The target is a polyketide cyclase from Acidimicrobium sp.

Target sequence: MAHYVTTVPSSKTPEEAFAYMSDIRNFALWDKGIKKIDQVVGDGAGVGSGYDITVKGFGGKDSVFRYVTLECDSPTNVLVKGKNWMFTSVDRVTITPTATGCDVTYDAVLTANLVVWPMNIWLGTVFDKVGAVATRGLKKVLA

Starting minibinder sequence: SIEEQAEIFLKFMKKMVDFFKDILLDDDDVDDDTKDIIDFMESTYKSIESFLKKNLGNPVVQKALRAVMKVLFKDEHFRKSFQ

This is the structural model for those sequences.
């Protein structure tokens, strides 16, 4: 299990930041690891919204995570859970007002499934680096 | 045989290392920290390879490897990796 948490300052209002972050299709705009996102359930943000997120996968092939929005509480909280054959991901976005806009906290937990359990040797270190790279993109879109 | 199972297991471990390398090297700015992580993964893989090859005659190691491989061979994604 790997855990990455980052907090990014934003000049957006809490409502603007929430609208941006709760529409999971926008993740492709800042997370370089995402090749594409297709919404397969619902249209836009909301509990029960379902997304197929295509990333680089095992053996040089693409892999698809099925993500579902579990919580979507405007303007403060979004929780999503995604799975593929290798991993389960649970991501929470929390938005906190500040004097100049808001702080956006991204809290990501990635769990390696049993079939790839030896990946746990390296998963934490790799996930920390992937998280740091993604944070740079998140800072840019929320600035 | 146990030797064949060890070879397949080590190839799977190497594919895991290659997968993480592909992810880490997919960034435009590969820095020294990323290179150190890759060196760590390669070194760890080599240590696992050496340990398994040196200890493959040990009945405890053989039993553990056979148990792991039994689970892995039931998985379709694992089997497709070795087509």
């Amino acid at each position: 299990m790997a855990h990455y948490v980052t907090t990014v300052p934003s000049s957006k209002t809490p409502e603007e930041a929430f609208a941006y972050m709760s529409d999971i299709r926008n993740f492709a705009l800042w997370d370089k690891g995402i090749k594409k996102i297709d919404q397969v359930v619902g249209d836009g943000a909301g509990v029960g919204s379902g997304y197929d997120i295509t990333v680089k996968g095992f053996g040089g092939k693409d892999s698809v995570f099925r993500y579902v929005t579990l919580e979507c509480d405007s303007p403060t909280n979004v929780l999503v859970k995604g799975k593929n054959w290798m991993f389960t991901s649970v991501d929470r976005v929390t938005i906190t007002p500040t004097a100049t806009g808001c702080d956006v906290t991204y809290d990501a937990v990635l769990t390696a499934n049993l079939v790839v359990w030896p990946m746990n040797i390296w998963l934490g270190t790799v996930f920390d680096k992937v998280g740091a790279v993604a944070t740079r993109g998140l800072k840019k879109v929320l600035a | 045989s146990i030797e064949e199972q060890a070879e397949i297991f080590l190839k799977f471990m190497k594919k895991m290392v290659d997968f993480f390398k592909d992810i880490l090297l997919d960034d435009d700015d590969v820095d020294d920290d990323t290179k150190d992580i890759i060196d760590f993964m390669e070194s760890t893989y080599k240590s696992i390879e050496s340990f398994l090859k040196k200890n493959l005659g040990n009945p405890v190691v053989q039993k553990a490897l056979r148990a792991v491989m039994k689970v892995l061979f039931k998985d379709e994604h694992f089997r497709k990796s070795f087509q």

Every structure and binding outcome here is a prediction from a computed model of the interface, not a measurement.

## Design 1: Met16→Tyr

The Met16→Tyr variant behaves in the model as a weaker binder than the starting design. In the binder's first helix, Met16 nestles among target Phe58, Val116, Pro118 and Met119. Tyrosine keeps these neighbors and adds target Trp122, but its rigid, polar-tipped ring may fit less comfortably than flexible methionine. Met16 stays.

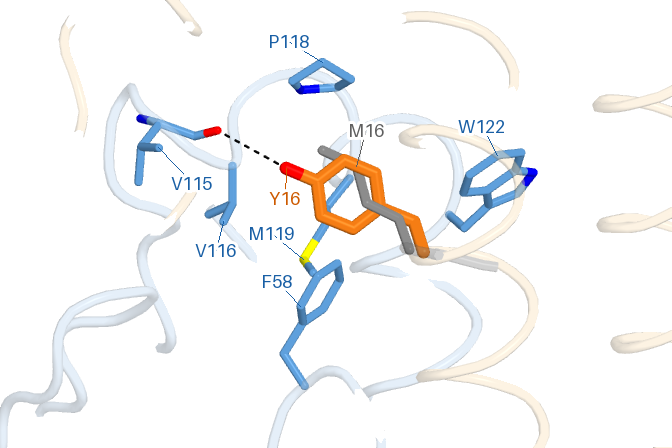
Met16→Tyr near target Phe58, Val116, Pro118, Met119 and Trp122, with the old side chain gray, the new one orange and target residues blue. These views use one predicted model apiece and draw its polar contacts as dashes; the description keeps to bonds found in a majority of the models.

## Design 2: Val71→Phe

With Val71→Phe, the binder is predicted to bind more readily. Valine, in the third helix, makes no lasting contact with the target. The longer phenylalanine reaches target Leu114 and Val115, probably burying more of that nonpolar loop. This becomes the best design so far.

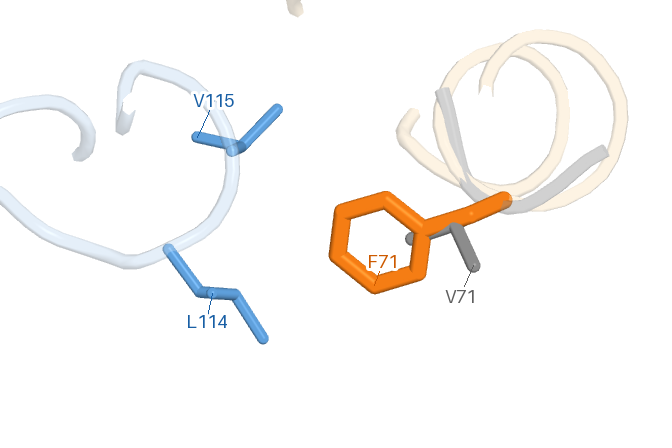
Val71→Phe with target Leu114 and Val115.

## Design 3: Met13→Glu/Phe19→Tyr/Phe20→Tyr

Modeled binding after Met13→Glu/Phe19→Tyr/Phe20→Tyr falls far below that of the best design so far. In the first helix, Glu13 trades target Pro118 and Trp122 for Met119. Tyr19 hydrogen-bonds to the target's Lys56 backbone but leaves its Phe87 and Met119, while Tyr20 loses target Met119 and Leu123. Binder Met16 and Phe71 also shed contacts. Added polarity probably suits this greasy surface poorly, though no single mutation can be blamed. None is kept.

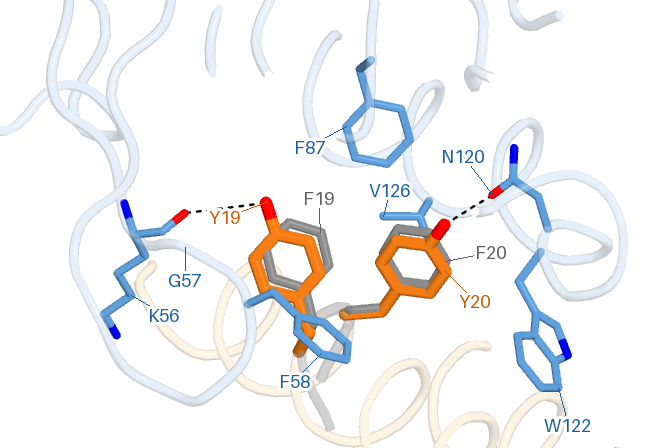
Phe19→Tyr/Phe20→Tyr near target Lys56, Phe58, Phe87, Trp122 and Val126.

## Design 4: Lys15→Asn

Predicted affinity for Lys15→Asn goes down. Both residues touch target Phe58 from the first helix, so the contacts alone do not explain the loss. Asparagine may offer the ring less hydrocarbon than lysine's long stem, and it generally favors helices less. Lys15 stays.

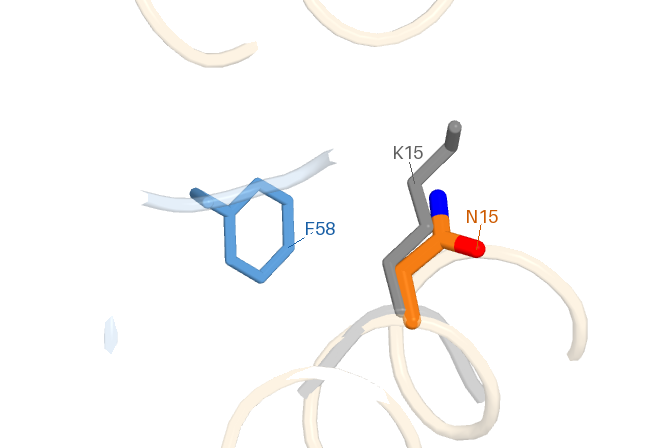
Lys15→Asn beside target Phe58.

## Design 5: Asp33→Asn/Ile37→Pro/Ser81→Asp

Asp33→Asn/Ile37→Pro/Ser81→Asp is expected to make the binder far inferior to the best design so far. In the second helix, residue 33 exchanges its salt bridge to target Lys129 for a backbone hydrogen bond, and Pro37 keeps target Thr125 but loses Lys129. Binder Asp31 and Thr34 also release that lysine. In the fourth helix, Asp81 only grazes target Phe58, where serine rested. Lost charge and a helix-breaking proline are plausible causes, but their effects cannot be separated. All are discarded.

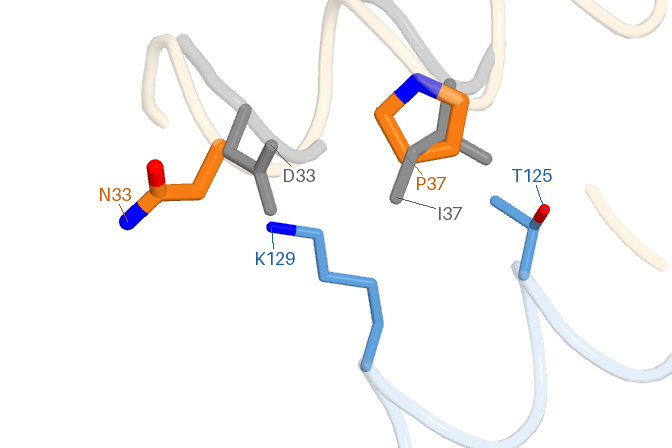
Asp33→Asn/Ile37→Pro with target Thr125 and Lys129.

## Design 6: Phe20→Ile

The Phe20→Ile variant is predicted to bind much more loosely. Binder Phe20 lies against Met119, Trp122, Leu123 and Val126 of a target helix. Isoleucine no longer reaches Leu123, and the salt bridge from binder Asp33 disappears, although binder Thr44 gains contacts with target Ile121 and Trp122. Being nonpolar is apparently insufficient here: the ring's size and shape seem to matter. Phe20 stays.

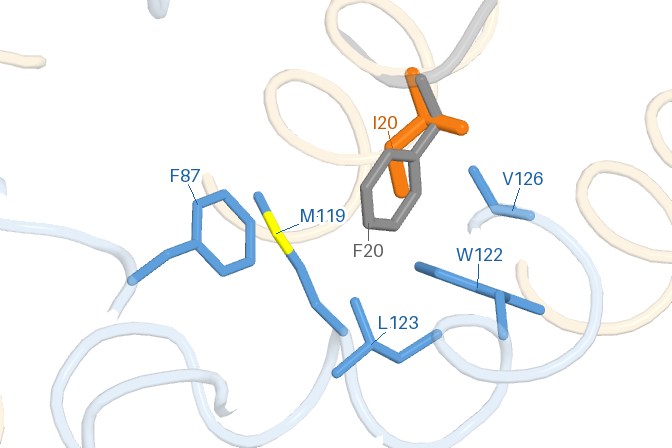
Phe20→Ile among target Met119, Trp122, Leu123 and Val126.

## Design 7: Phe19→Tyr/Met41→Thr/Leu72→Ser

The Phe19→Tyr/Met41→Thr/Leu72→Ser variant behaves as a badly compromised binder in the model. Tyr19 keeps phenylalanine's target neighbors, Gly57, Phe58, Met86, Phe87 and Met119. Thr41 still touches target Trp122 and adds a backbone hydrogen bond to it. Ser72 replaces leucine's nonpolar contact with target Val115 by a hydrogen bond to that residue's backbone, and binder Val68 picks up target Trp117. The new bonds may not repay the lost hydrophobic bulk. The set is dropped.

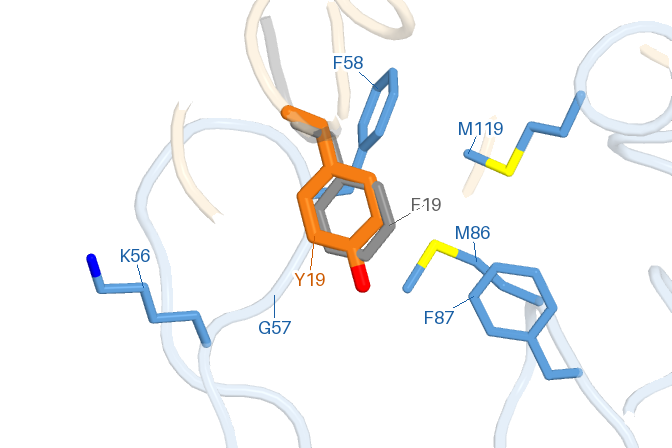
Phe19→Tyr near target Gly57, Phe58, Met86, Phe87 and Met119.

## Design 8: Phe20→Tyr

With Phe20→Tyr alone, the binder is predicted to bind far less readily. Tyrosine retains phenylalanine's neighbors and hydrogen-bonds to the target's Met119 backbone. However, binder Met16 loses target Val116, and binder Asp33 loses its salt bridge. Together with the isoleucine result, this suggests a site closely fitted to phenylalanine, where even a hydroxyl disturbs the surroundings. Phe20 again stays.

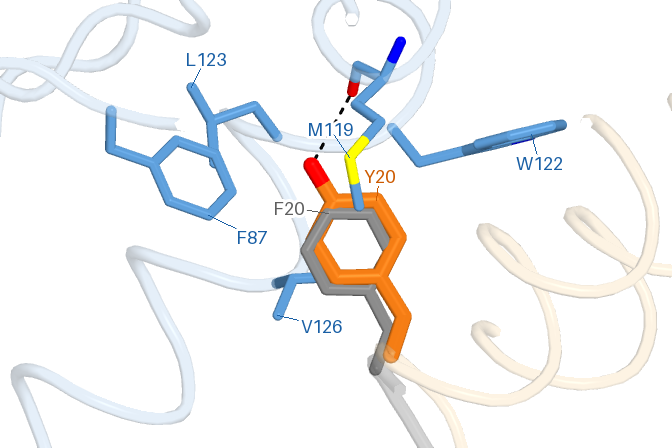
Phe20→Tyr among target Met119, Trp122, Leu123 and Val126.

## Design 9: Ile23→Ser

Per the model, binding after Ile23→Ser moves downward. Either side chain only brushes target Val130 from the first helix, and binder Thr34 loses its hydrogen bond to target Lys129. Direct contacts explain little, though isoleucine may help support the binder's own fold. Ile23 is retained.

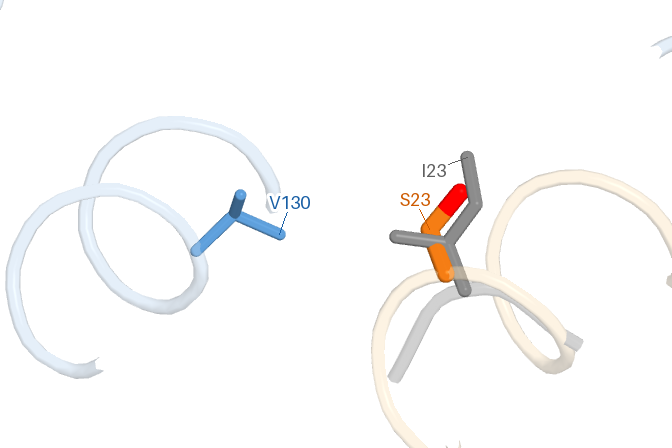
Ile23→Ser near target Val130.

## Design 10: Leu72→Ser

Predicted affinity for Leu72→Ser drops sharply. Leucine, next to Phe71 in the binder's third helix, rests against target Val115, which the small, polar serine scarcely reaches. Nonpolar bulk appears important here, and this mutation could account for much of the loss in design 7. Leu72 stays.

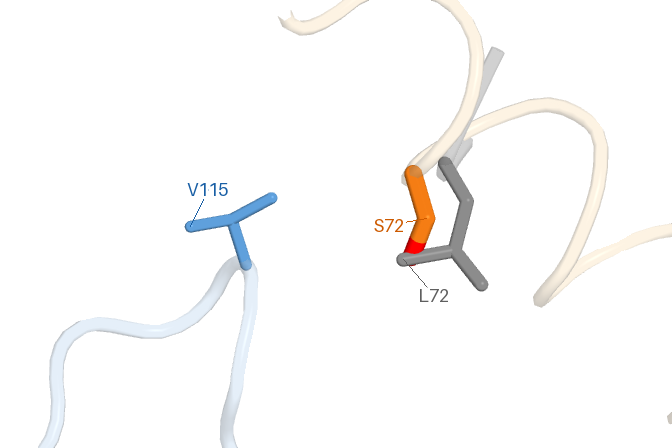
Leu72→Ser beside target Val115.

## Design 11: Asp29→Glu

Asp29→Glu is expected to leave the binder on par with the best design so far. Neither acid holds a contact with the target from this loop. Binder Thr34 loses its hydrogen bond to target Lys129 without evident cost, so that bond probably does not explain design 9. The mutation is not kept.

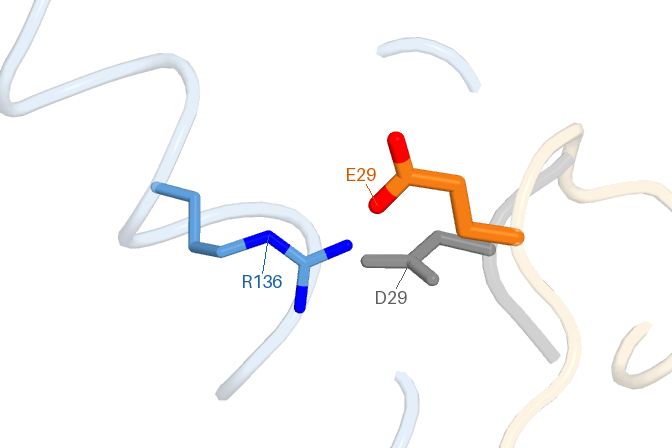
Asp29→Glu with target Arg136.

## Design 12: Phe40→Trp

The Phe40→Trp variant is predicted to bind more tightly. From the binder's second helix, phenylalanine contacts target Trp122. Tryptophan preserves that aromatic pairing and extends to target Thr125, presumably covering more of the target helix. This is now the best design so far, carrying Phe71 and Trp40.

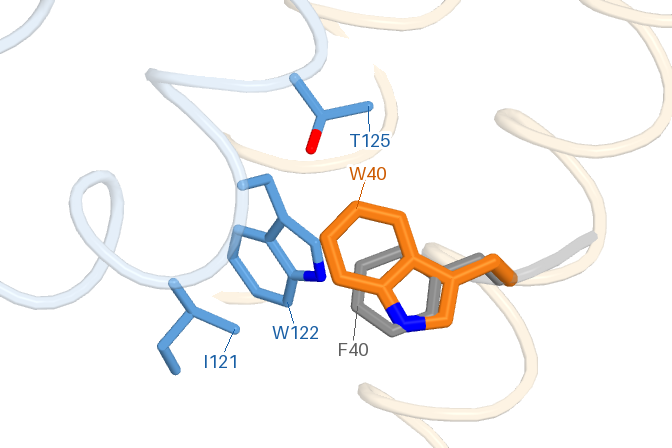
Phe40→Trp near target Ile121, Trp122 and Thr125.

## Design 13: Asp33→Glu

The Asp33→Glu variant behaves in the model much like the best design so far. Either acid forms the salt bridge to target Lys129, suggesting that length matters little here. Binder Asp26 gains close contact with target Lys56, while binder Thr34 loses its hydrogen bond. This variant is not adopted.

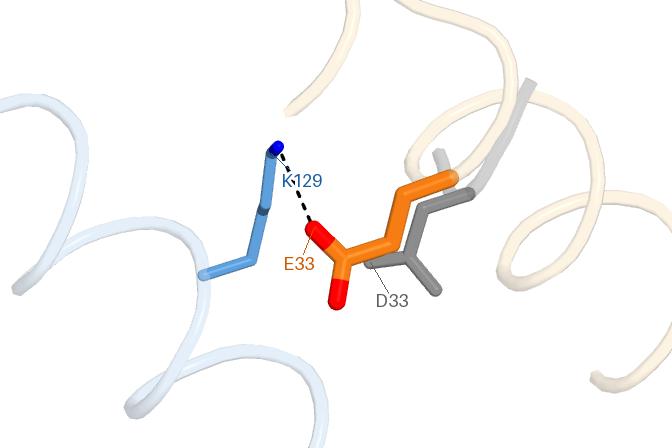
Asp33→Glu with target Lys129.

## Design 14: Asp75→Arg

With Asp75→Arg, the binder is predicted to bind about as before. Both residues lean against target Val115 from a binder loop. Valine has no charge, which may explain why reversing the binder's charge matters so little. Asp75 stays.

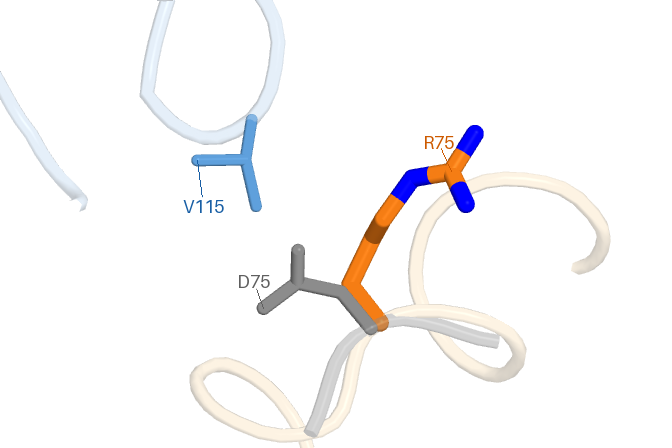
Asp75→Arg beside target Val115.

## Design 15: Phe12→Trp/Asp33→Glu/Thr44→Ser

Modeled binding after Phe12→Trp/Asp33→Glu/Thr44→Ser moves upward. In the first helix, Trp12 keeps target Phe58, adds Trp85 and hydrogen-bonds to the Val115 backbone, something phenylalanine's ring cannot do. Glu33 maintains the salt bridge, and Ser44 replaces threonine's close contact with target Trp122 by a hydrogen bond. Binder Thr34 and Ser81 lose their target contacts. Asp33→Glu was neutral alone, so the gain probably involves Trp12, Ser44 or both. All three mutations enter the best design so far.

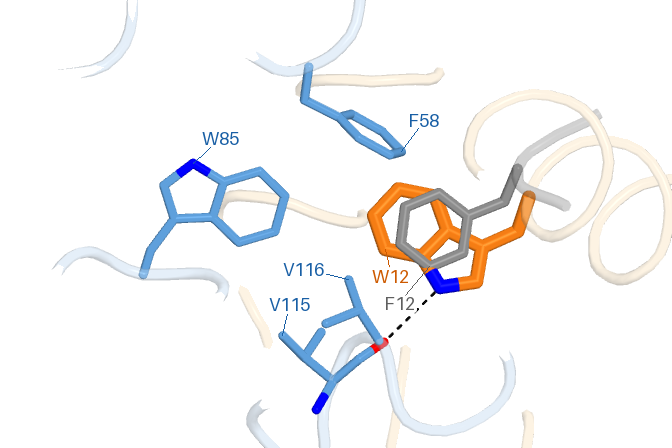
Phe12→Trp among target Phe58, Trp85, Val115 and Val116.

## Design 16: Met13→Ser

Predicted affinity for Met13→Ser declines. Methionine lies against target Pro118 and Trp122, which serine only skims. Binder Phe9 and Ile48 gain contacts with target Trp117 and Trp122, respectively, but apparently cannot compensate. A long nonpolar side chain seems preferred, consistent with glutamate losing the same partners in design 3. Met13 stays.

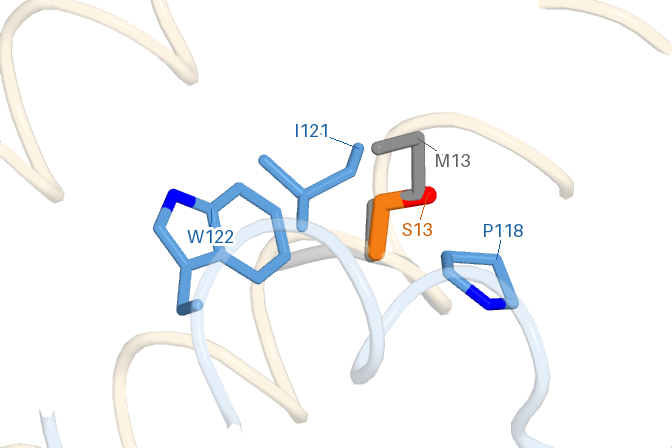
Met13→Ser near target Pro118, Ile121 and Trp122.

## Design 17: Lys15→Leu

Lys15→Leu is expected to leave binding level with the best design so far. Leucine keeps the contact with target Phe58, and binder Phe9 gains one with target Trp117. Set beside the asparagine result, this suggests that hydrocarbon surface or helix preference matters more than charge. The mutation is not carried forward.

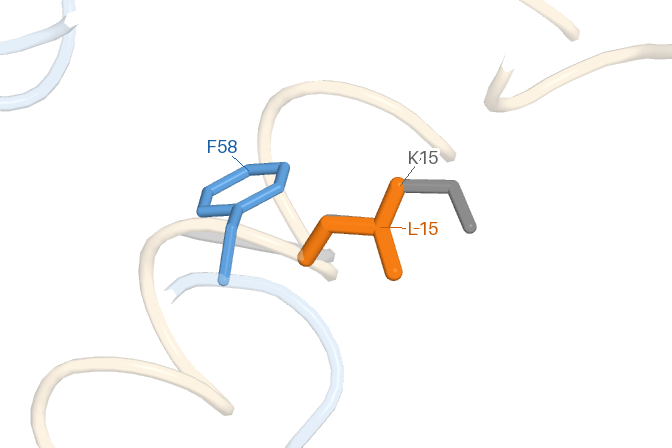
Lys15→Leu beside target Phe58.

## Design 18: Asp75→Arg

Asp75→Arg, now alongside Trp12, Glu33 and Ser44, is predicted to bind just like the best design so far. Arginine again keeps aspartate's contact with target Val115, reinforcing the impression that this loop position tolerates either charge. Asp75 remains.

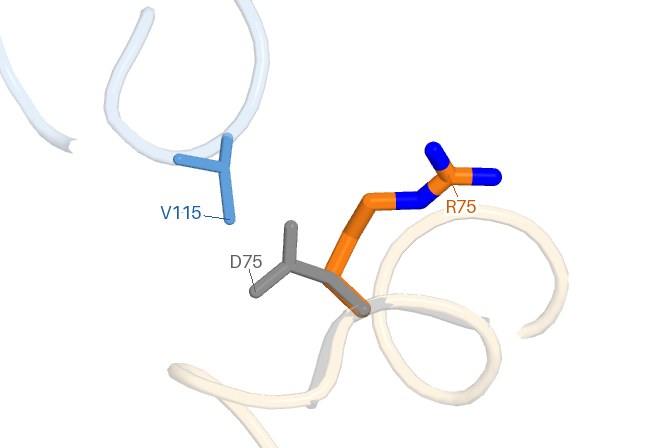
Asp75→Arg with target Val115.

## What the predictions favor

The best design overall is design 15, which differs from the start by Phe12→Trp/Asp33→Glu/Phe40→Trp/Thr44→Ser/Val71→Phe. Its interface is modeled with confidence, and it is predicted to bind far better than the starting design.

Final sequence: SIEEQAEIFLKWMKKMVDFFKDILLDDDDVDDETKDIIDWMESSYKSIESFLKKNLGNPVVQKALRAVMKFLFKDEHFRKSFQ

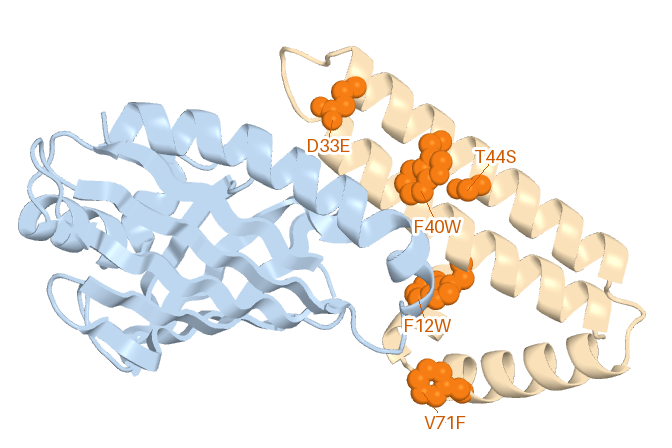
The final complex, with the target pale blue, the binder pale orange and side chains that differ from the start as orange spheres.

The predictions favor well-fitted nonpolar side chains across the target's Phe58, its Leu114–Val116 loop and the helical surface around Trp122. On the binder, that means methionine at 13 and 16, phenylalanine at 20, leucine at 72 and hydrocarbon surface at 15. Isoleucine is preferred to serine at 23. Phe19 also contacts this surface broadly, though it is never mutated alone. Larger aromatics help where they reach additional surface, as Phe71 and Trp40 do, while Trp12 and Ser44 are supported only in combination.

Around this core, binder Asp26, Asp27 and Asp31 pair with target Lys56, Lys32 and Lys129, respectively, and either acid at 33 also serves Lys129. Binder positions 29 and 75 tolerate the mutations tried.

The predictions disfavor small polar replacements for the nonpolar side chains, tyrosine at 16 or 20, and isoleucine at 20. Proline within the second helix is also suspect. For this target, an extra contact or hydrogen bond is no guarantee of better predicted binding if it comes at the expense of hydrophobic fit.